Minibinder design against a CBS domain-containing protein from Bacillota

The target was a CBS domain-containing protein from Bacillota: MNISFFLTPKKDVVCGLVTSTMRQIIEKMEYHRYTAIPLLDEEGKYVGTITEGDLLWKLKADNCYDSKKLENISLRDVPRHITNVPVSIEANIEDLILASTTQNFVPVVDDQGIFIGIIKRSDIITYCYQLIEGQGLMGKKTSLRAGA

The starting binder was: GLYYLFILRIKDKDGKIYYLYFEWSEKGRYSLSEQFKIVNFVKNALEEFGFDVEIEKYSYYRPQ

The two are predicted to dock like this:
């Protein structure tokens, strides 16, 4: 199974950059109604996940809600508490399932750590349903190992 | 070597029965704990679609 089948490519993913300001990201996340997004460095490498909680606690710690001051705070200076664990684009479906047991989306990277996109847990759940649609009335052996 | 076989017995709202089979070597890439996590993810996913799912686990030896 090629996991690229489930990929939401980078161009279609709302991401933050370490150089993004808090104002920019708060507005972007509010507009798209996201609670967590991937965070990338200047080379495009995946460096973690930024959440509404991280932003909230930074606002509280700085005692600052002023939009102008938020233009001067970059995401590199926002402490992060939870980081989604990425998988390689070469990963198999079982690796993807294991990552999805604890994450609503799974970041996908190449062998240099460059962010390629995400895979949503909901797409993997839908795939599980599709396994049933391919079955006949009798029991059918299904392996989820790579190369099957 | 030792192999684990997981059989998911899946029943839809009309009573129709489906089976999924997962088989891994005990010495393979995934530990038994990881194998169980994979199988349970599939079970839970199918239950979200309204299926009734039971898991049976077997172990057996076969020549390498």
């Amino acid at each position: 199974m090629n996991i690229s089948f489930f990929l939401t490519p980078k161009k279609d993913v709302v991401c933050g950059l370490v150089t993004s300001t808090m104002r920019q990201i708060i507005e972007k996340m509010e507009y798209h109604r996201y609670t967590a997004i991937p965070l990338l460095d200047e080379e495009g490498k995946y460096v973690g996940t930024i959440t509404e909680g991280d932003l909230l606690w930074k606002l509280k710690a700085d005692n600052c809600y002023d939009s102008k001051k938020l233009e001067n705070i970059s995401l590199r200076d926002v402490p992060r508490h939870i980081t989604n664990v990425p998988v390689s684009i070469e990963a198999n479906i079982e690796d993807l399932i294991l990552a999805s047991t604890t994450q609503n989306f799974v970041p996908v990277v190449d062998d240099q750590g460059i962010f390629i996109g995400i895979i949503k847990r909901s797409d993997i759940i839908t795939y599980c349903y599709q396994l049933i649609e391919g079955q006949g009335l009798m029991g059918k052996k299904t392996s989820l190992r790579a190369g099957a | 070597g030792l192999y684990y076989l997981f059989i998911l017995r899946i029943k839809d709202k009309d009573g129709k029965i489906y089976y999924l089979y997962f088989e891994w070597s005990e010495k393979g890439r995934y530990s038994l704990s990881e194998q169980f996590k994979i199988v349970n993810f599939v079970k839970n996913a199918l239950e979200e679609f309204g299926f009734d799912v039971e898991i049976e686990k077997y172990s057996y030896y076969r020549p390498q």

All structures and effects on binding described here were predicted by computation, and none was measured.

The first variant combined p.Trp24Ala and p.Ile38His in the binder and was predicted to impair binding severely. Ile38, on the binder's helix, had rested against target Glu94, Ile97 and Leu98, while Trp24, on the second strand, had only grazed target Glu94 and Arg145. No reliable complex emerged. A polar imidazole may suit that largely aliphatic patch poorly, but removing tryptophan could also have disturbed the binder's fold.

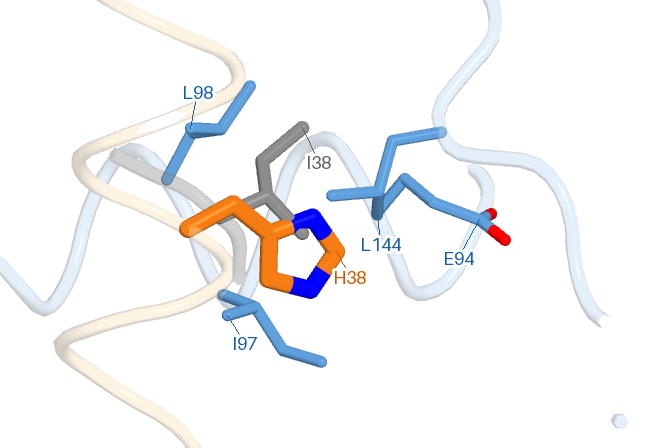
The p.Ile38His site near target Glu94, Ile97, Leu98 and Leu144, with the old side chain gray, the new one orange and target residues blue. These views use one predicted model apiece and draw its polar contacts as dashes; the text goes by what most predictions agree on, which may be fewer bonds.

The pair p.Arg29Lys and p.Tyr58Met was computed to be favorable and became the baseline. Lysine at binder loop position 29 kept the positive charge and the salt bridge to target Asp95. Position 58, on the third strand, had no consistent target contact as either residue, so the contacts did not explain the gain.

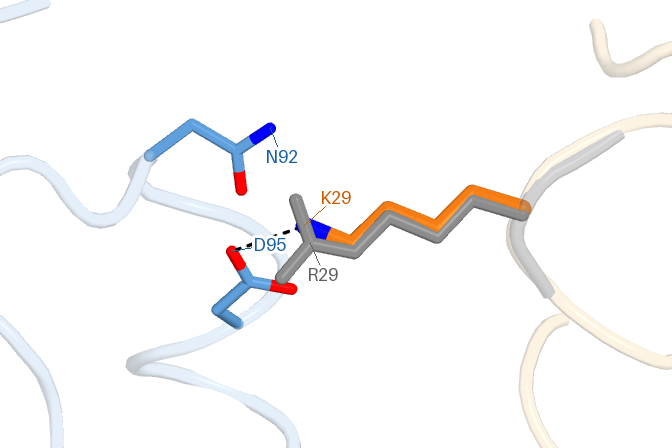
The p.Arg29Lys site near target Asn92 and Asp95, with the old binder overlaid on the new pose.

Two helix substitutions, p.Lys37Arg and p.Val42Tyr, were expected to hurt greatly. Arg37 still lay against target Leu98 and added hydrogen bonds to its backbone and to target Thr101. Where valine had touched only target Cys128, Tyr42 also reached Ile97, Leu131 and Leu144. However, binder Phe41 lost target Ser100, and binder Arg62 came near the like-charged target Arg145. The bulky ring may have crowded the interface despite its added contacts.

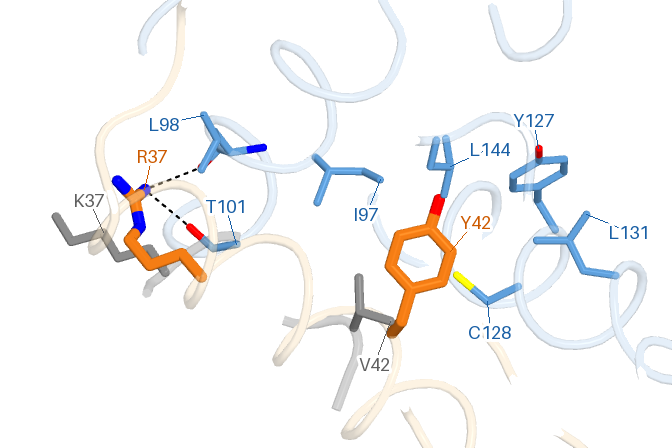
The p.Val42Tyr and p.Lys37Arg sites among target Ile97, Leu98, Thr101, Cys128, Leu131 and Leu144.

Introducing p.Glu34Tyr with p.Phe41Val was computed to be strongly unfavorable. On the binder's helix, Glu34 had leaned on target Leu98, and Phe41 had filled a pocket lined by target Ile97, Ser100, Thr101, Arg121, Ile124, Ile125 and Cys128. The variant had no dependable bound arrangement. Valine was probably too small for that pocket, although the tyrosine may have contributed.

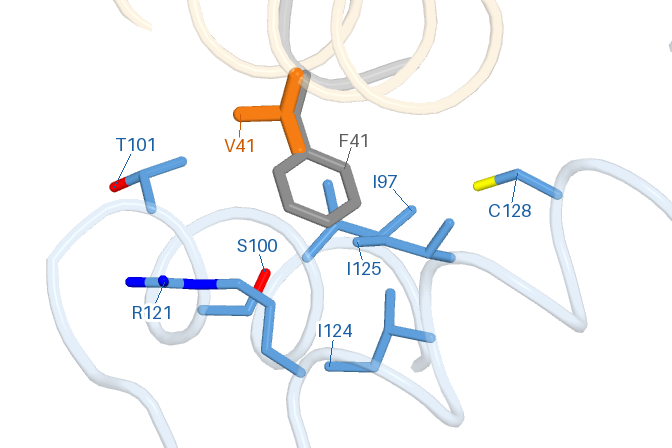
The p.Phe41Val site among target Ile97, Ser100, Thr101, Arg121, Ile124, Ile125 and Cys128.

With p.Ala45Ile and p.Phe51Asp, binding was predicted to be badly impaired. Binder Ala45 had sat on the helix against target Ile125 and Cys128, and Phe51, in the following loop, had covered target Tyr129 and Ile132. The complex could not be modelled with confidence. Isoleucine may have overfilled a tight space, while aspartate would have brought charge to a hydrophobic surface.

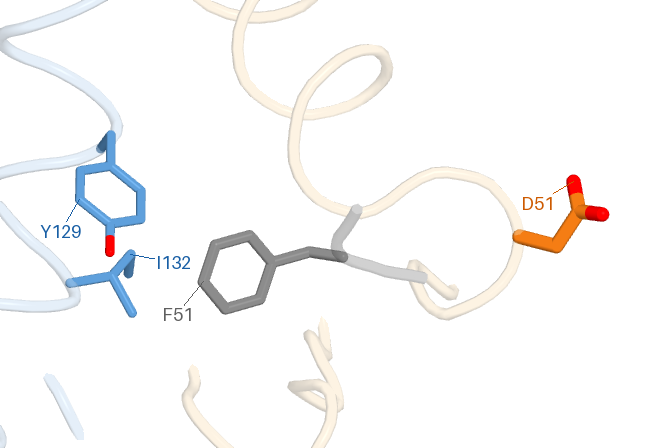
The p.Phe51Asp site near target Tyr129 and Ile132, with the variant overlaid on the earlier pose.

The combination of p.Phe41Asn and p.Phe51Met was expected to hurt substantially. It removed the binder's rings from both the pocket between target Ile97 and Ile125 and the patch at target Tyr129 and Ile132, and no trustworthy pose remained. Methionine at least stayed hydrophobic, making the small, polar asparagine the likelier cause.

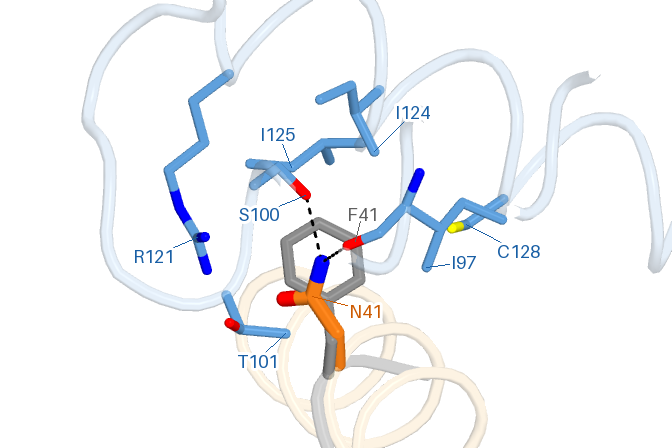
The p.Phe41Asn site among target Ile97, Ser100, Thr101, Arg121, Ile124, Ile125 and Cys128.

A variant carrying p.Tyr19His and p.Ile38Val was computed to be unfavorable. Val38 kept target Ile97 and Leu98 but no longer reached Glu94. On the second strand, His19 brushed target Gln135, where tyrosine had made no lasting contact in the baseline, and binder Phe22 picked up target Leu144. Losing even one methylene group at position 38 may have loosened the fit.

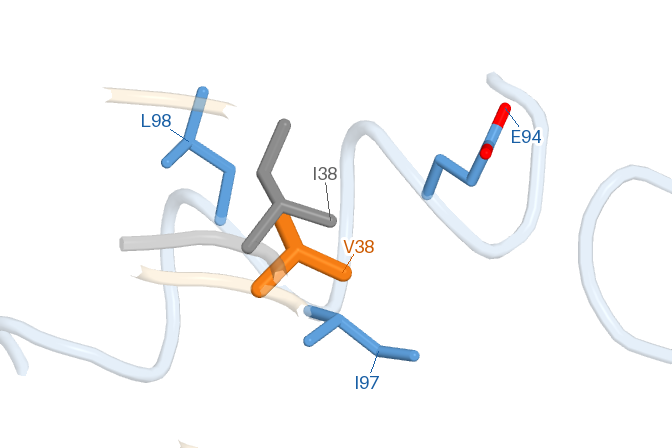
The p.Ile38Val site beside target Glu94, Ile97 and Leu98.

Together, p.Tyr19Asp and p.Val42Ile were predicted to be neutral and were not kept. Neither residue at binder position 19 held a steady target contact. Ile42 retained target Cys128 and added Ile97, suggesting room for a slightly larger aliphatic side chain, though with no evident benefit.

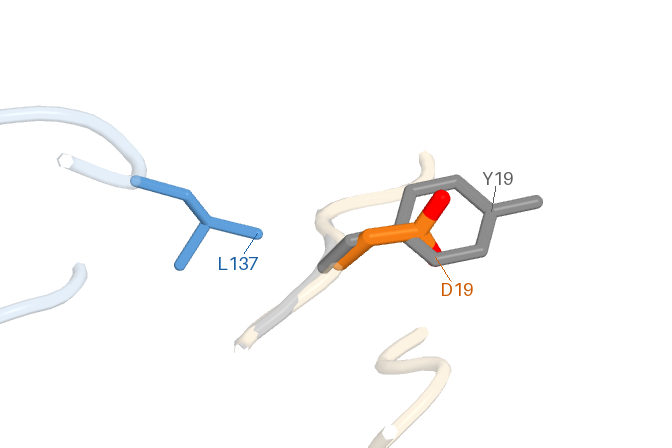
The p.Tyr19Asp site near target Leu137, with the old binder overlaid on the new pose.

On the first strand, p.Arg9His and p.Ile10Val were predicted to improve binding, and both entered the baseline. Binder position 9 had no regular target partner before or after, and Val10 met target Ile132 as isoleucine had. Binder Phe22 gained contact with target Leu144. The sheet may have settled better, but that contact had also appeared in unfavorable variants and was an incomplete explanation.

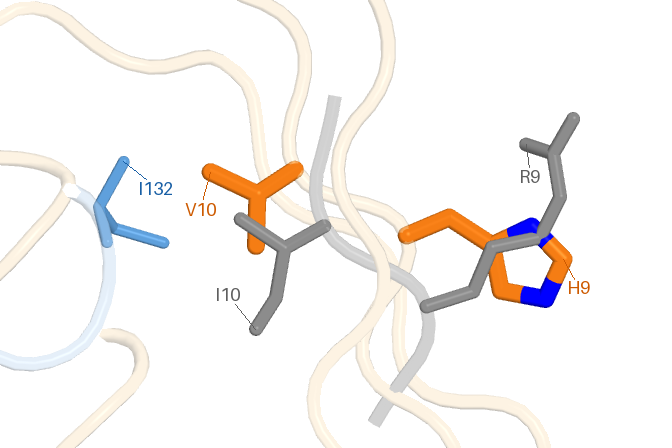
The p.Ile10Val and p.Arg9His sites with target Ile132.

The helix substitutions p.Glu34His and p.Ile38Asp were computed to be highly unfavorable. Both original residues had touched target Leu98, and the variant yielded no convincing complex. Aspartate would have placed a carboxylate against target Ile97 and Leu98 and near the negative Glu94, a plausible mismatch, though the histidine's share was unknown.

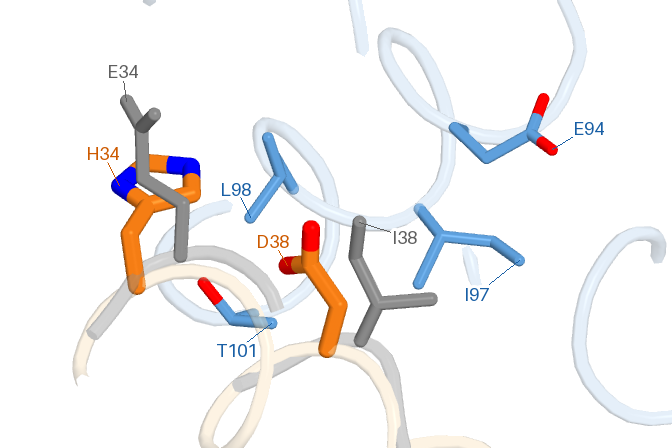
The p.Ile38Asp and p.Glu34His sites near target Glu94, Ile97, Leu98 and Thr101, with the variant overlaid on the earlier pose.

Pairing p.Leu20Tyr with p.Ile38His was expected to hurt considerably. Leu20, on the binder's second strand, had made a hydrophobic contact with target Ile132. As in the earlier variant that put histidine against target Ile97 and Leu98, the binder could not be placed reliably. The repetition cast suspicion on His38 without clearing Tyr20.

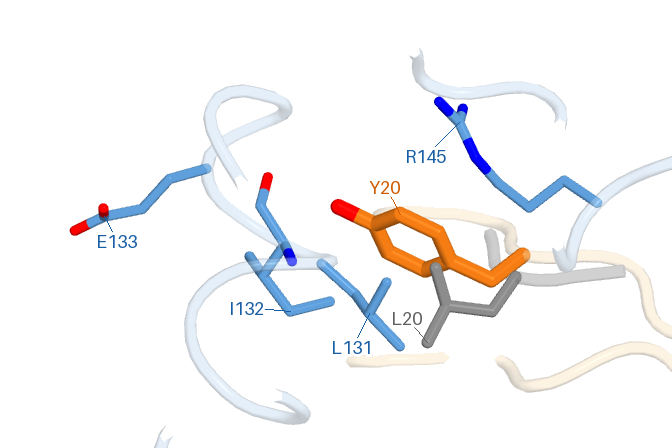
The p.Leu20Tyr site near target Leu131, Ile132, Glu133 and Arg145, with the variant overlaid on the earlier pose.

When p.Leu20Tyr was instead joined by p.Glu34Leu, the predicted impairment was also large. Tyr20 kept target Ile132, hydrogen-bonded to its backbone and extended to target Leu131 and Thr142. Leu34 lay on target Leu98 just as glutamate had. With no contact lost, the cause was unclear, although the larger ring may have fitted awkwardly between the sheet and the target.

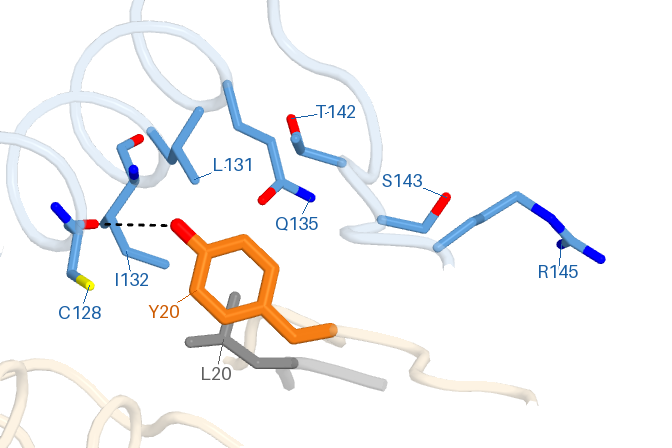
The p.Leu20Tyr site among target Cys128, Leu131, Ile132, Gln135, Thr142 and Arg145.

The strand substitutions p.Leu5Val and p.Phe22Val were computed to be unfavorable. Binder position 5 lacked a stable target contact either way, and Val22 still met target Leu144. Binder Tyr21 gained contact with target Lys141 and a backbone hydrogen bond to Thr142, but binder Leu20 lost target Ile132. The smaller side chains may have altered how the sheet sat.

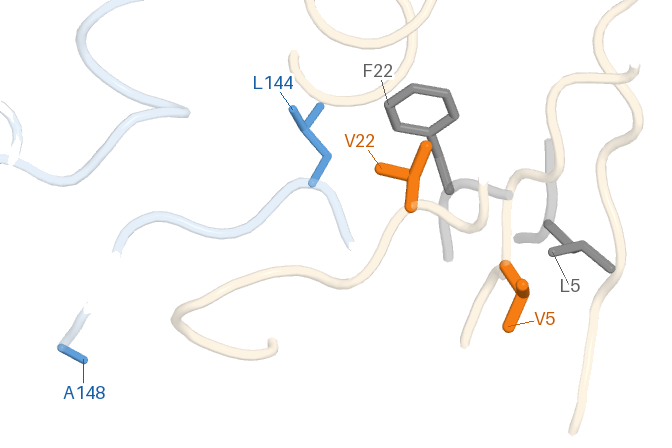
The p.Phe22Val and p.Leu5Val sites with target Leu144 and Ala148.

Next, p.Ser25Pro and p.Glu34Asp were expected to help, and they were carried forward. Pro25, on the second strand, lightly touched target Gly147, whereas serine had had no steady partner. The shorter Asp34 preserved both the negative charge and the contact with target Leu98, and binder Trp24 gained a hydrogen bond to target Glu94. Proline may have stiffened the backbone beside Trp24, but neither substitution could be credited alone.

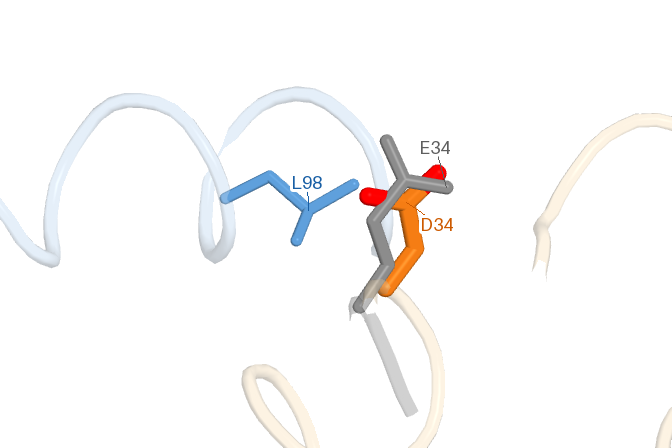
The p.Glu34Asp site beside target Leu98.

No appreciable change was predicted for p.Asp14Asn with p.Pro63Lys, so the baseline stood. Neither binder loop position engaged the target consistently before or after. The pose shifted, separating binder Leu20 from target Thr142 and binder Phe22 from target Leu144, which suggested that these contacts were not essential.

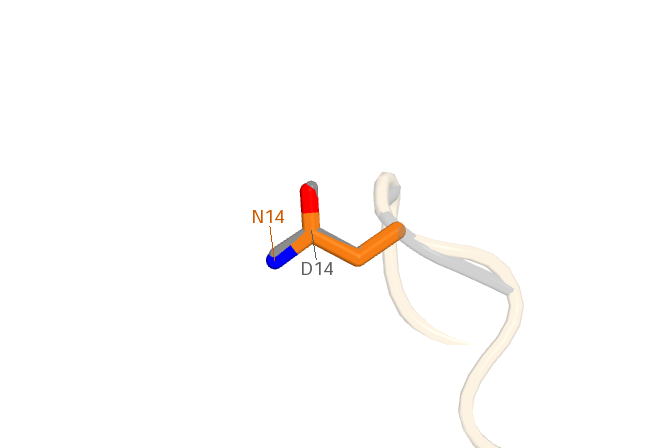
The p.Asp14Asn site, with the old binder overlaid on the new pose and no target residue near enough to draw.

Combining p.Asp14Asn with p.Glu48Ile was likewise computed to be neutral and was set aside. Asn14 again had no steady partner. On the helix, Ile48 packed against target Ile125, which glutamate had only skimmed, but the pose moved and binder Phe22 left target Leu144. The added hydrophobic contact brought no net advantage.

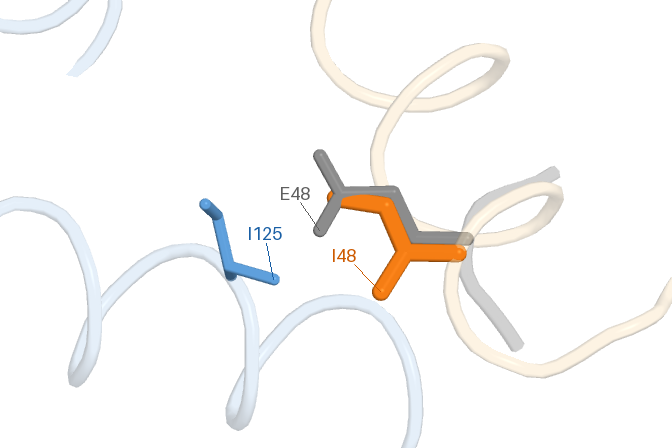
The p.Glu48Ile site beside target Ile125.

The substitutions p.Leu20Tyr and p.Phe49Tyr were predicted to impair binding. Tyr20 kept target Ile132, traded Thr142 for Leu131 and Leu144, and hydrogen-bonded to the backbones of Leu131 and Ile132. On the helix, Tyr49 retained target Ile125, Thr126 and Tyr129 and added a hydrogen bond to Thr126. Meanwhile, binder Val10 lost target Ile132, Phe22 lost target Leu144, and Trp24 lost its hydrogen bond to target Glu94. Tyr20 may have gained its contacts by displacing neighbors on the sheet.

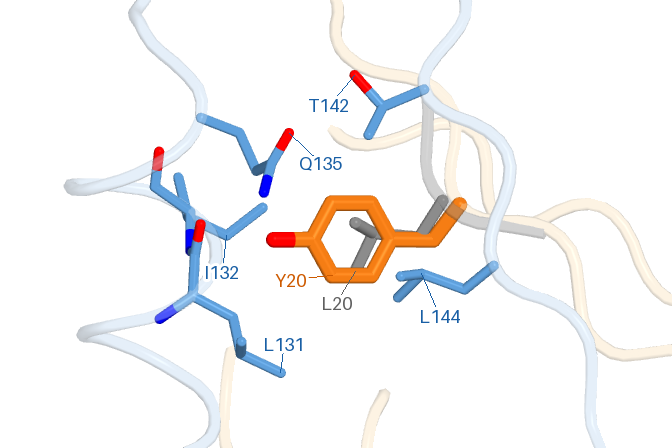
The p.Leu20Tyr site among target Leu131, Ile132, Gln135, Thr142 and Leu144.

With p.Ala45Asn and p.Phe49Tyr, the computed effect was sharply unfavorable. Asn45 kept target Ile125 but lost Cys128, which binder Leu46 now touched. Tyr49 held target Ile125 and Tyr129 but lost Thr126, and binder Phe41 slipped off target Ile125. A larger residue at position 45 may have pushed the helix out of its close fit, consistent with the earlier isoleucine variant.

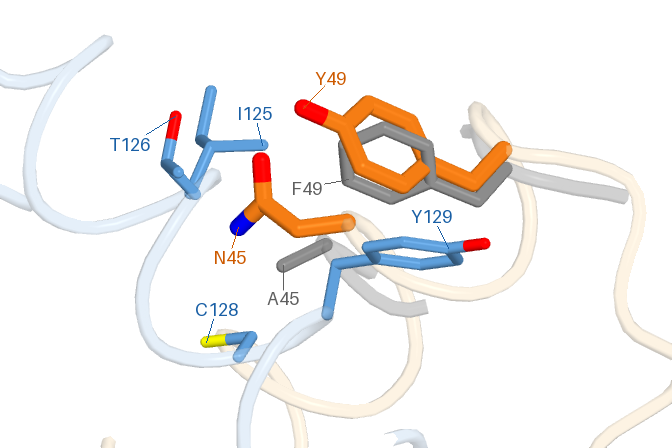
The p.Phe49Tyr and p.Ala45Asn sites near target Ile125, Thr126, Cys128 and Tyr129.

The pair p.Glu26Ala and p.Glu48Ile was expected to make little difference and was not adopted. Binder loop position 26 had no persistent target contact in either form, while Ile48 again turned a glancing touch on target Ile125 into packing. In a shifted pose, binder Phe22 exchanged target Leu144 for Met138, and binder Arg62 approached the similarly charged target Lys140.

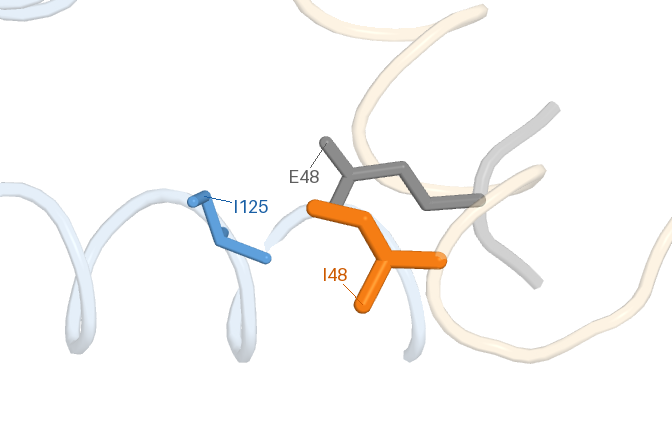
The p.Glu48Ile site next to target Ile125.

The best design carried p.Arg9His, p.Ile10Val, p.Ser25Pro, p.Arg29Lys, p.Glu34Asp and p.Tyr58Met. Its interface was modelled with confidence, and it was predicted to bind far better than the starting design. Its sequence was: GLYYLFILHVKDKDGKIYYLYFEWPEKGKYSLSDQFKIVNFVKNALEEFGFDVEIEKMSYYRPQ

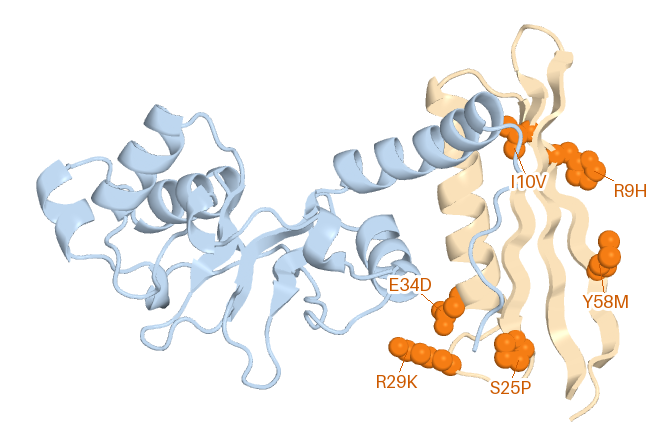
The final complex, with the target pale blue, the binder pale orange and side chains that differ from the start as orange spheres.

The predictions favored a closely fitted hydrophobic face on the binder's helix: isoleucine at 38 against target Ile97 and Leu98, phenylalanine at 41 in the pocket reaching target Ile124, Ile125 and Cys128, valine or isoleucine at 42, and alanine at 45. Binder Leu46, Phe49 and Phe51 extended that face across target Ile125, Tyr129 and Ile132, with Val10 and Leu20 also meeting Ile132 from the sheet. At the polar edge, the favored design placed Lys29 against target Asp95, hydrogen-bonded Tyr30 to target Asn92 and Asp95 and Trp24 to target Glu94, and kept an acidic residue at 34.

Because substitutions came in pairs, individual preferences remained inferences. The predictions argued against smaller or polar residues at binder positions 38 and 41, charge at 51, enlargement at 45, and tyrosine at 20, 42 or 49. They favored mostly conservative changes around an intact hydrophobic core, while extra contacts from bulkier side chains repeatedly failed to improve predicted binding.